The starting design is a 64-residue minibinder that lays two helices and their connecting loop against the 16S rRNA methyltransferase RsmD from Clostridia.

Target sequence: MPRVISGSLKGFNLQTPPGTDTRPTSDRAKEALFSILGSDIEGASILDLFAGSGQIAIEALSRGAAQAVLCETDRDALKALFFNLKKTRTIDQSRVFTYDAQKLARKLVREERRFDFIYLDPPWRKLTIMLEVISDYLPELLAQNGVIVLESQRKQEIPDKLGADITLARSCTYGATVLSFYYHEKD

Starting binder sequence: MKKKAFALADEFLEKVEEIDPEAVLAFADMFELIDNGTEEQMEKQYKKLLRIYKRDMKELEEEQ

This is the structural model for those sequences.
Amino acid sequence: MPRVISGSLKGFNLQTPPGTDTRPTSDRAKEALFSILGSDIEGASILDLFAGSGQIAIEALSRGAAQAVLCETDRDALKALFFNLKKTRTIDQSRVFTYDAQKLARKLVREERRFDFIYLDPPWRKLTIMLEVISDYLPELLAQNGVIVLESQRKQEIPDKLGADITLARSCTYGATVLSFYYHEKD
Amino acid sequence: MKKKAFALADEFLEKVEEIDPEAVLAFADMFELIDNGTEEQMEKQYKKLLRIYKRDMKELEEEQ
């Protein structure tokens, strides 16, 4: 059962959807992610286009992020998400959408919204397809000094770029999980 | 009552695509009662969710 590792919500256990096809990000991977993000998470705006139970966004809020926009379509995942947002008292810092990720990305671009931290954990079987449908929106959604983090499995191929000007800078492996960090190109 | 609550929840999540904080809380409260709530408690939460659903559907119609 995933838990909030640090911050004002440390120690809460989070509900996950039933079944074995979704696996929560390990505590090790989550701890490493937020260690790398460091103080940049404080006051940040968060976008989680494949939110699941909300564990990444809730951890960010626990560590001082200002707000999160969460996208999830699966009914079991939404049930877990709503429970977790209530339990952790992060409802008022969260906007929840039941759109598919492409539709929400398009809406947020039209609203000229930009985010400091964008987390992408698409279903592992659909990673390539999901990235293809959202990649052209990502340059417009990422704040100039923001970061996109992609969660993938070892041996999965990931793109060198997300849209026109967001490039892979770093990948880190934590067991079976790979976290890959993308930034706007400088220059 | 449980059947009606599930049917409303499904319709709500299908048709109202932005779930505001009041709705999130109402969903969470209703889901907590499914296994252990009294009929009266469930009916109260169903009516609350229905009120929010009707408000949100009215707003969507006004945005046409």

The binder's second helix rests along the target helix carrying K79, F82 and K86. Side chains from both binder helices and the loop gather around target F82, while the loop's backbone hydrogen-bonds to target V96 and T98. All structures here are computed, so every effect on binding is a prediction rather than a measurement.

## Trial 1: Positions 13 and 18

What does L13→E + E18→W do to the binder? It is predicted to impair binding severely. In the first helix, L13 packs against target R75 and F82, while loop residue E18 pairs with target R95 and touches F97. The variant cannot be placed reliably, perhaps because it both charges a nonpolar contact and removes a salt bridge. The start remains the working design.

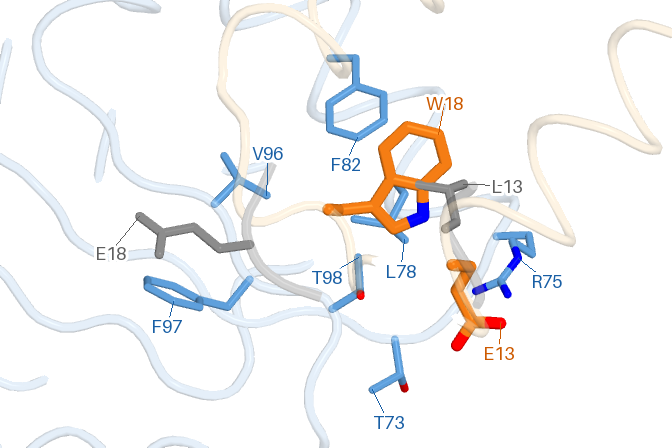
L13→E + E18→W is laid onto the earlier pose near target R75, F82 and F97, with old side chains gray, new ones orange and target residues blue. Each close-up shows one of several predicted models, with close polar atoms joined by dashes; the discussion ignores those that don't recur across predictions.

## Trial 2: Position 13

How does L13→D fare alone? Predicted affinity is far lower, and no dependable binding arrangement emerges. Aspartate is short and charged, so it probably cannot replace leucine's hydrophobic contact with target F82, even with positive R75 nearby on the target.

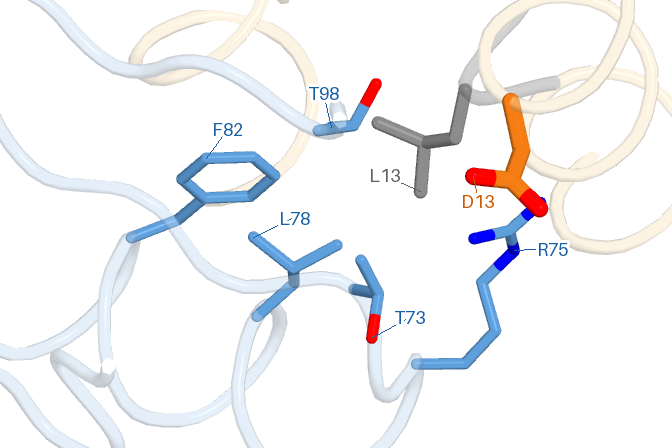
L13→D is laid onto the earlier pose among target R75, L78, F82 and T98.

## Trial 3: Positions 18 and 27

What follows from E18→I + F27→I? The pair comes out far behind in the prediction, with its placement uncertain. Isoleucine cannot keep the loop's salt bridge to target R95, and in the second helix it may fit target F82 less well than F27 does. Either change could be responsible.

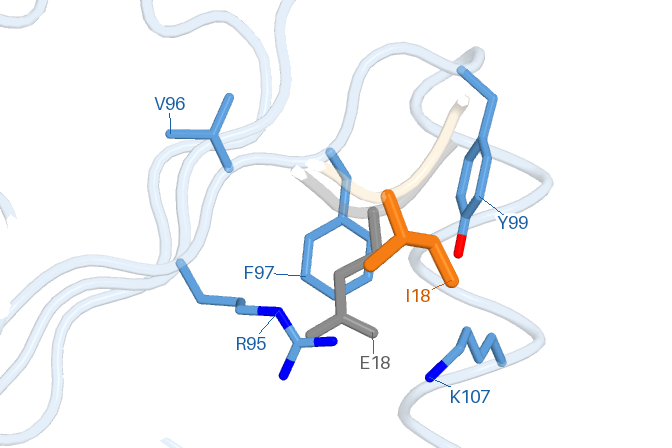
E18→I is shown with target R95, F97 and Y99.

## Trial 4: Positions 25 and 27

How does the second helix take L25→V + F27→K? This is expected to reduce affinity sharply. L25 lies against target K86 and I91, and F27 against target F82, but the variant has no trustworthy pose to compare. Valine's shorter reach and lysine's charge beside an aromatic ring are both plausible costs.

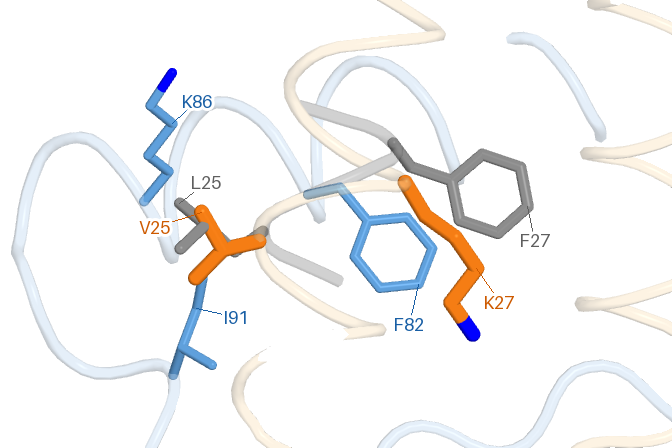
L25→V + F27→K appears beside target F82, K86 and I91.

## Trial 5: Positions 16 and 28

What about V16→T + A28→W? Together they are predicted to diminish binding greatly. V16, in the first helix, only grazes target T98, whereas A28, in the second, sits against target F82 and K86. No clear pose results. Tryptophan may be too bulky for alanine's place, though its effect is not isolated.

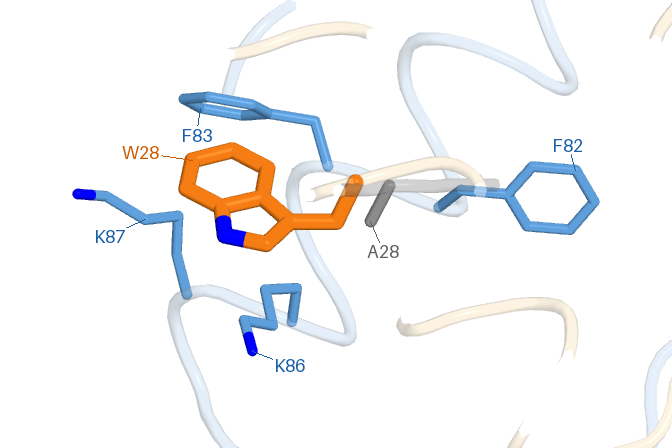
A28→W is drawn with target F82, F83 and K86.

## Trial 6: Positions 19 and 32

Where does I19→M + E32→D leave affinity? Predicted affinity is much lower. In the loop, M19 keeps the backbone hydrogen bond to target V96 and packs there instead of against target F82 and T98. In the second helix, the shorter D32 retains the salt bridge to target K86 but loses packing against it and F83. Binder V24 also loses target L85. These packing losses may add up.

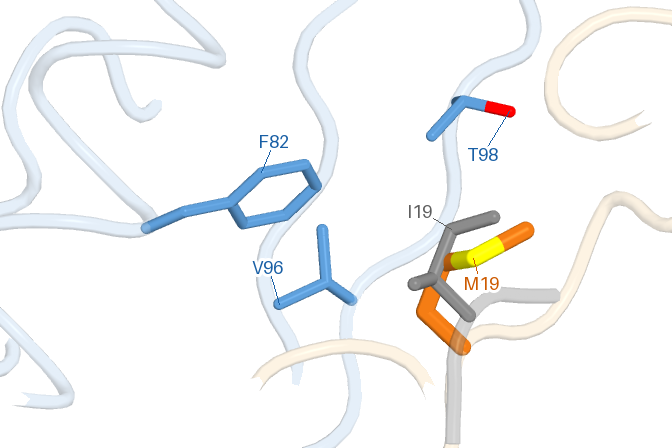
I19→M is shown among target F82, V96 and T98.

## Trial 7: Position 24

What happens with V24→F? It comes out far behind in the prediction. From the second helix, valine nestles among target F82, L85 and I91, while the variant finds no reliable placement. Both side chains are hydrophobic, so the ring's size or shape is the likely problem.

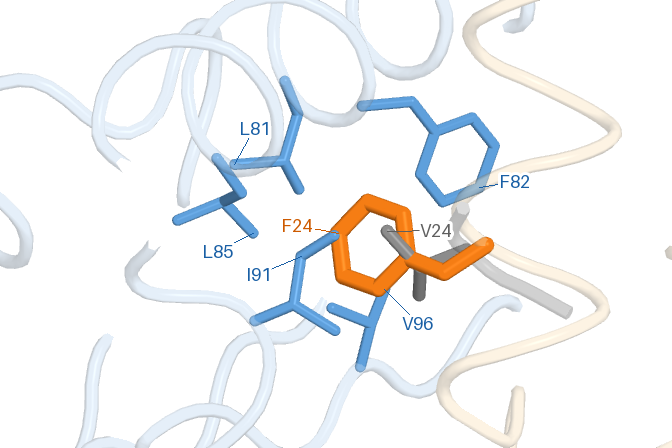
V24→F appears among target F82, L85, I91 and V96.

## Trial 8: Position 6

Does F6→N, in the first helix, change anything? It is predicted to improve binding and joins the working design. Neither side chain holds a consistent target contact in this comparison, so the contacts do not explain why a small polar amide is preferred to the ring.

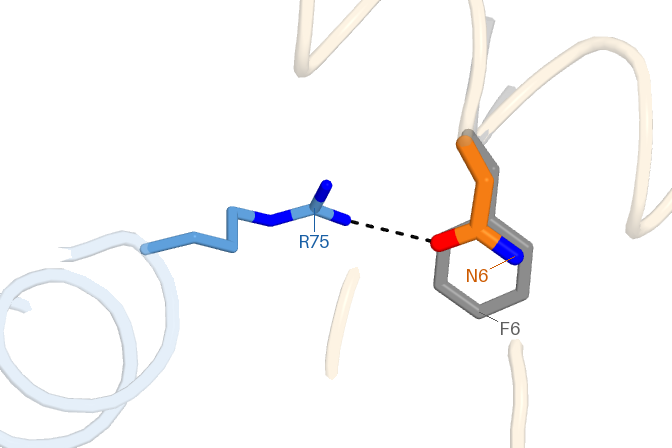
F6→N is drawn with target R75.

## Trial 9: Position 35

What is the effect of D35→W? It is expected to reduce affinity greatly and is dropped. Neither residue engages the target steadily from this second-helix position in these models, leaving the cause open. Losing a negative charge near target K79 is one possibility.

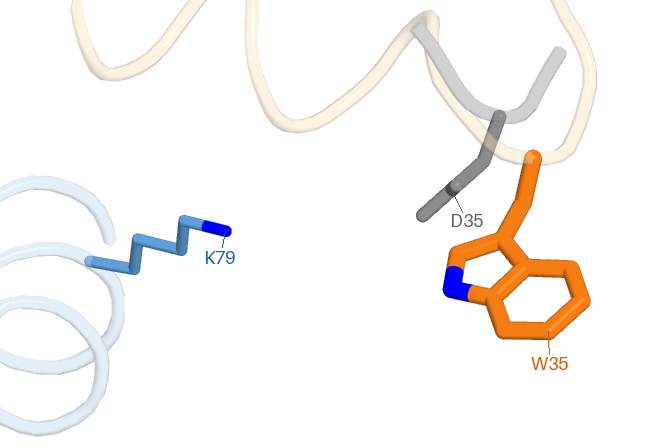
D35→W is shown with target K79.

## Trial 10: Positions 25 and 27

How does L25→Y + F27→M compare? The pair is predicted to boost binding, and both substitutions are carried forward. Y25 keeps leucine's contacts with target K86 and I91, M27 still meets target F82, and binder D10 gains packing against target R75. Tyrosine's broad ring or methionine's flexibility may fit the same surface better, but neither can be credited alone.

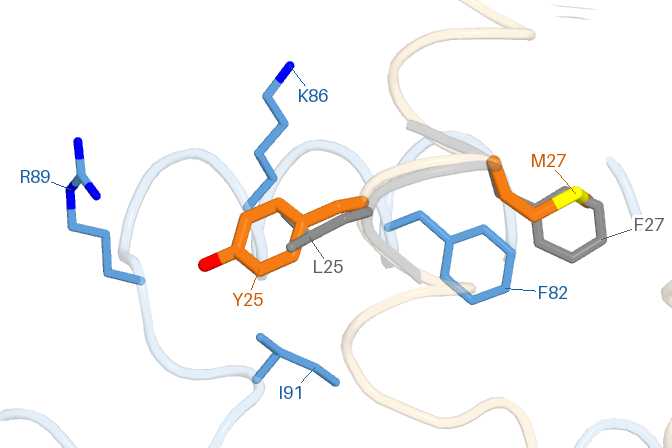
L25→Y + F27→M appears with target F82, K86, R89 and I91.

## Trial 11: Positions 6 and 31

What comes of N6→T + F31→S? Predicted affinity is lower. In the working design, N6 now hydrogen-bonds to target R75, and F31 reaches from the second helix across target R75, K79 and F82. T6 loses that bond, and little S31 merely brushes target K79. Binder D35 also loses a salt bridge to that lysine. Gains elsewhere, including binder E32 pairing with target K86, apparently do not compensate.

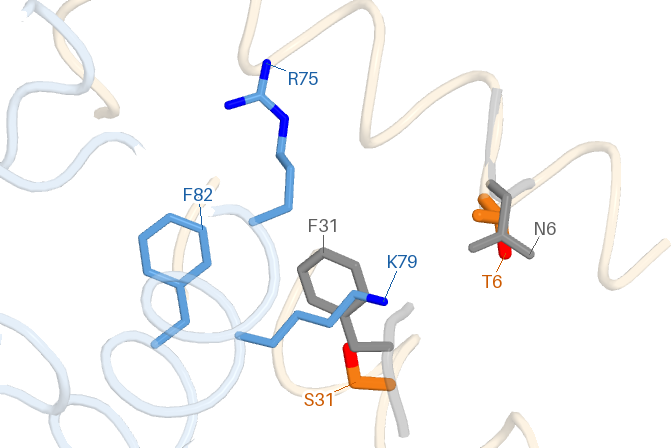
N6→T + F31→S is drawn beside target R75, K79 and F82.

## Trial 12: Positions 19 and 25

Does I19→Q + Y25→L shift the balance? Predicted affinity is about the same, and the working design stands. Q19 preserves isoleucine's packing against target F82 and T98 and its backbone bond to target V96, while L25 touches the same residues as tyrosine. Glutamine's methylene groups may supply enough nonpolar surface here.

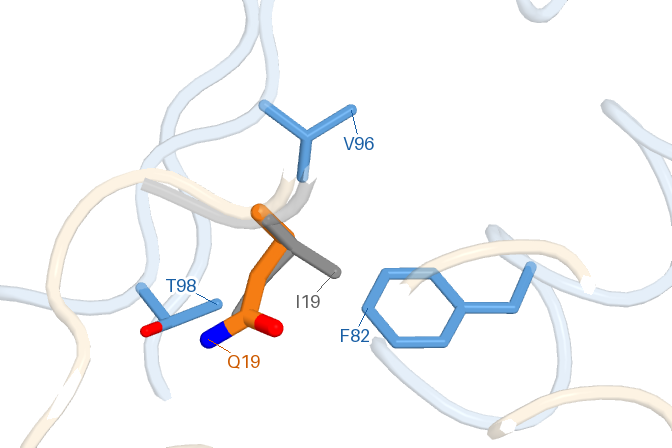
I19→Q is shown among target F82, V96 and T98.

## Trial 13: Positions 17 and 19

How does the loop respond to E17→G + I19→Q? The variant comes out roughly level in the prediction and is not kept. G17 gives up packing against target Y99 and a salt bridge to target K103, but keeps its backbone bond to target T98 and adds further hydrogen bonding there. Q19 holds target V96 and T98 while losing F82. The backbone pairing may matter more than the lost side-chain contacts.

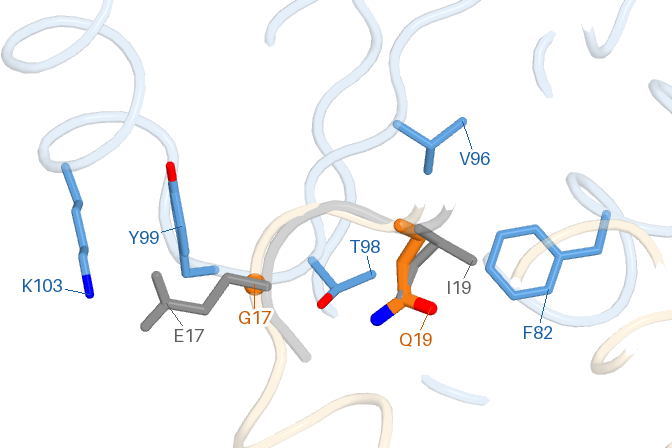
E17→G + I19→Q appears with target V96, T98, Y99 and K103.

## Trial 14: Positions 6 and 10

What does N6→T + D10→E do in the first helix? It is predicted to impair binding severely. N6 hydrogen-bonds to target R75, and D10 packs against and forms a salt bridge with the same arginine. Afterward, T6 has no stable contact and E10 hardly touches it. Since glutamate keeps the charge, side-chain geometry seems to matter at this site.

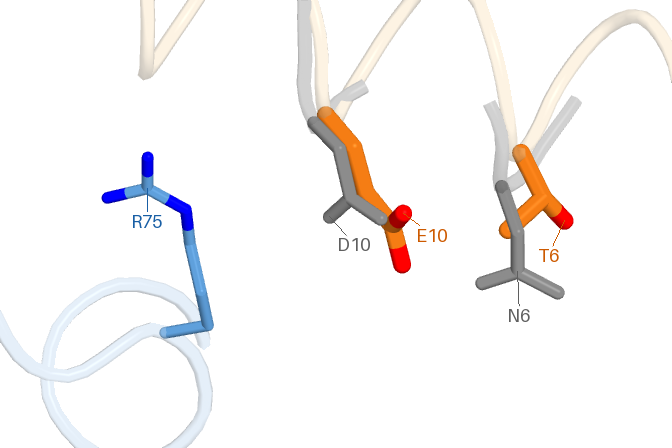
N6→T + D10→E is drawn around target R75.

## Trial 15: Positions 17 and 20

How does E17→G + D20→Q turn out? It is expected to enhance affinity, and both loop substitutions enter the working design. G17 again trades contacts with target Y99 and K103 for added hydrogen bonding to T98. Binder L13 gains packing against target T98, though binder D10 and F31 each lose some packing. Neither D20 nor Q20 contacts the target consistently. Because glycine was also part of a neutral pair, its contacts alone do not explain the gain.

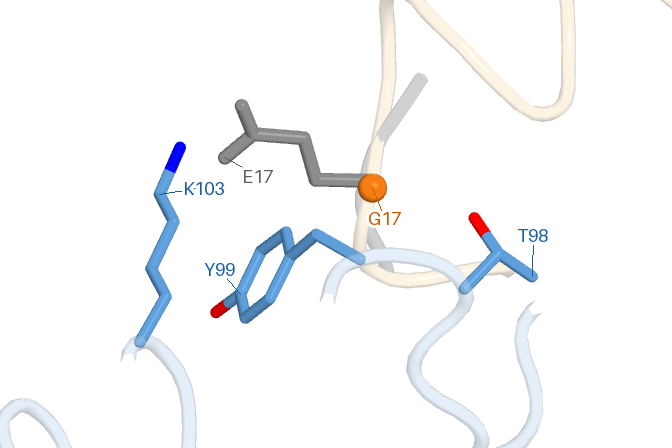
E17→G is shown with target T98, Y99 and K103.

## Trial 16: Positions 24 and 25

What results from V24→I + Y25→E? Predicted binding is essentially unchanged, so neither is adopted. I24 keeps target F82 and I91 and adds V96, while E25 keeps target K86 but loses I91. A gain may offset a loss, or both changes may simply be tolerated.

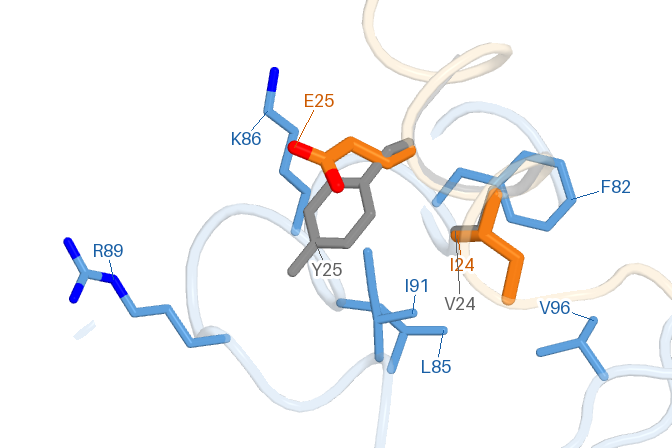
V24→I + Y25→E appears among target F82, K86, I91 and V96.

## What the target wants

The best design carries F6→N + E17→G + D20→Q + L25→Y + F27→M and comes out far ahead of the start in the prediction.

Final binder sequence: MKKKANALADEFLEKVGEIQPEAVYAMADMFELIDNGTEEQMEKQYKKLLRIYKRDMKELEEEQ

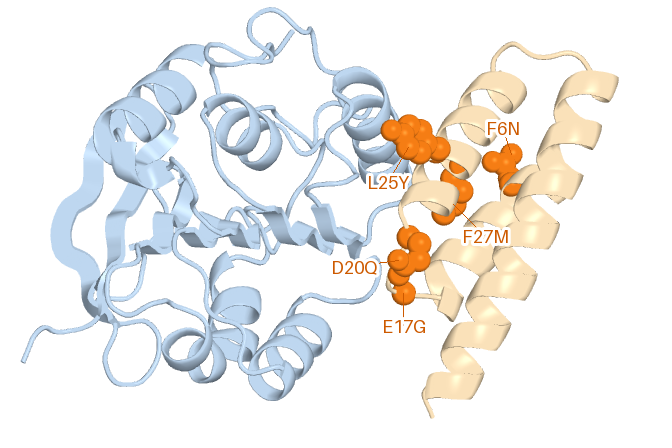
The whole final complex shows the target in pale blue and the binder in pale orange, with side chains that differ from the start as orange spheres.

The predictions favor a closely fitted nonpolar patch around target F82 and I91, built from binder L13, I19, P21, V24, Y25, M27 and A28. Position 24 suits valine or isoleucine, and position 28 is probably best kept small. Positions 19 and 25 allow some variety in the combinations tried.

Around that patch, they favor binder N6 and D10 facing target R75, F31 lying across target R75 and K79, and acidic residues at binder positions 18, 29 and 35 meeting target R95, K86 and K79, respectively. They also favor a loop whose backbone pairs with target V96 and T98, which glycine at position 17 can support.

The clearest things to avoid for predicted binding are aspartate at binder position 13, phenylalanine at 24 and tryptophan at 35. Isoleucine or lysine at 27, tryptophan at 28, serine at 31, hydrophobic replacements for E18 and disruption of the N6 and D10 pair also look unfavorable, although that evidence comes from combined substitutions.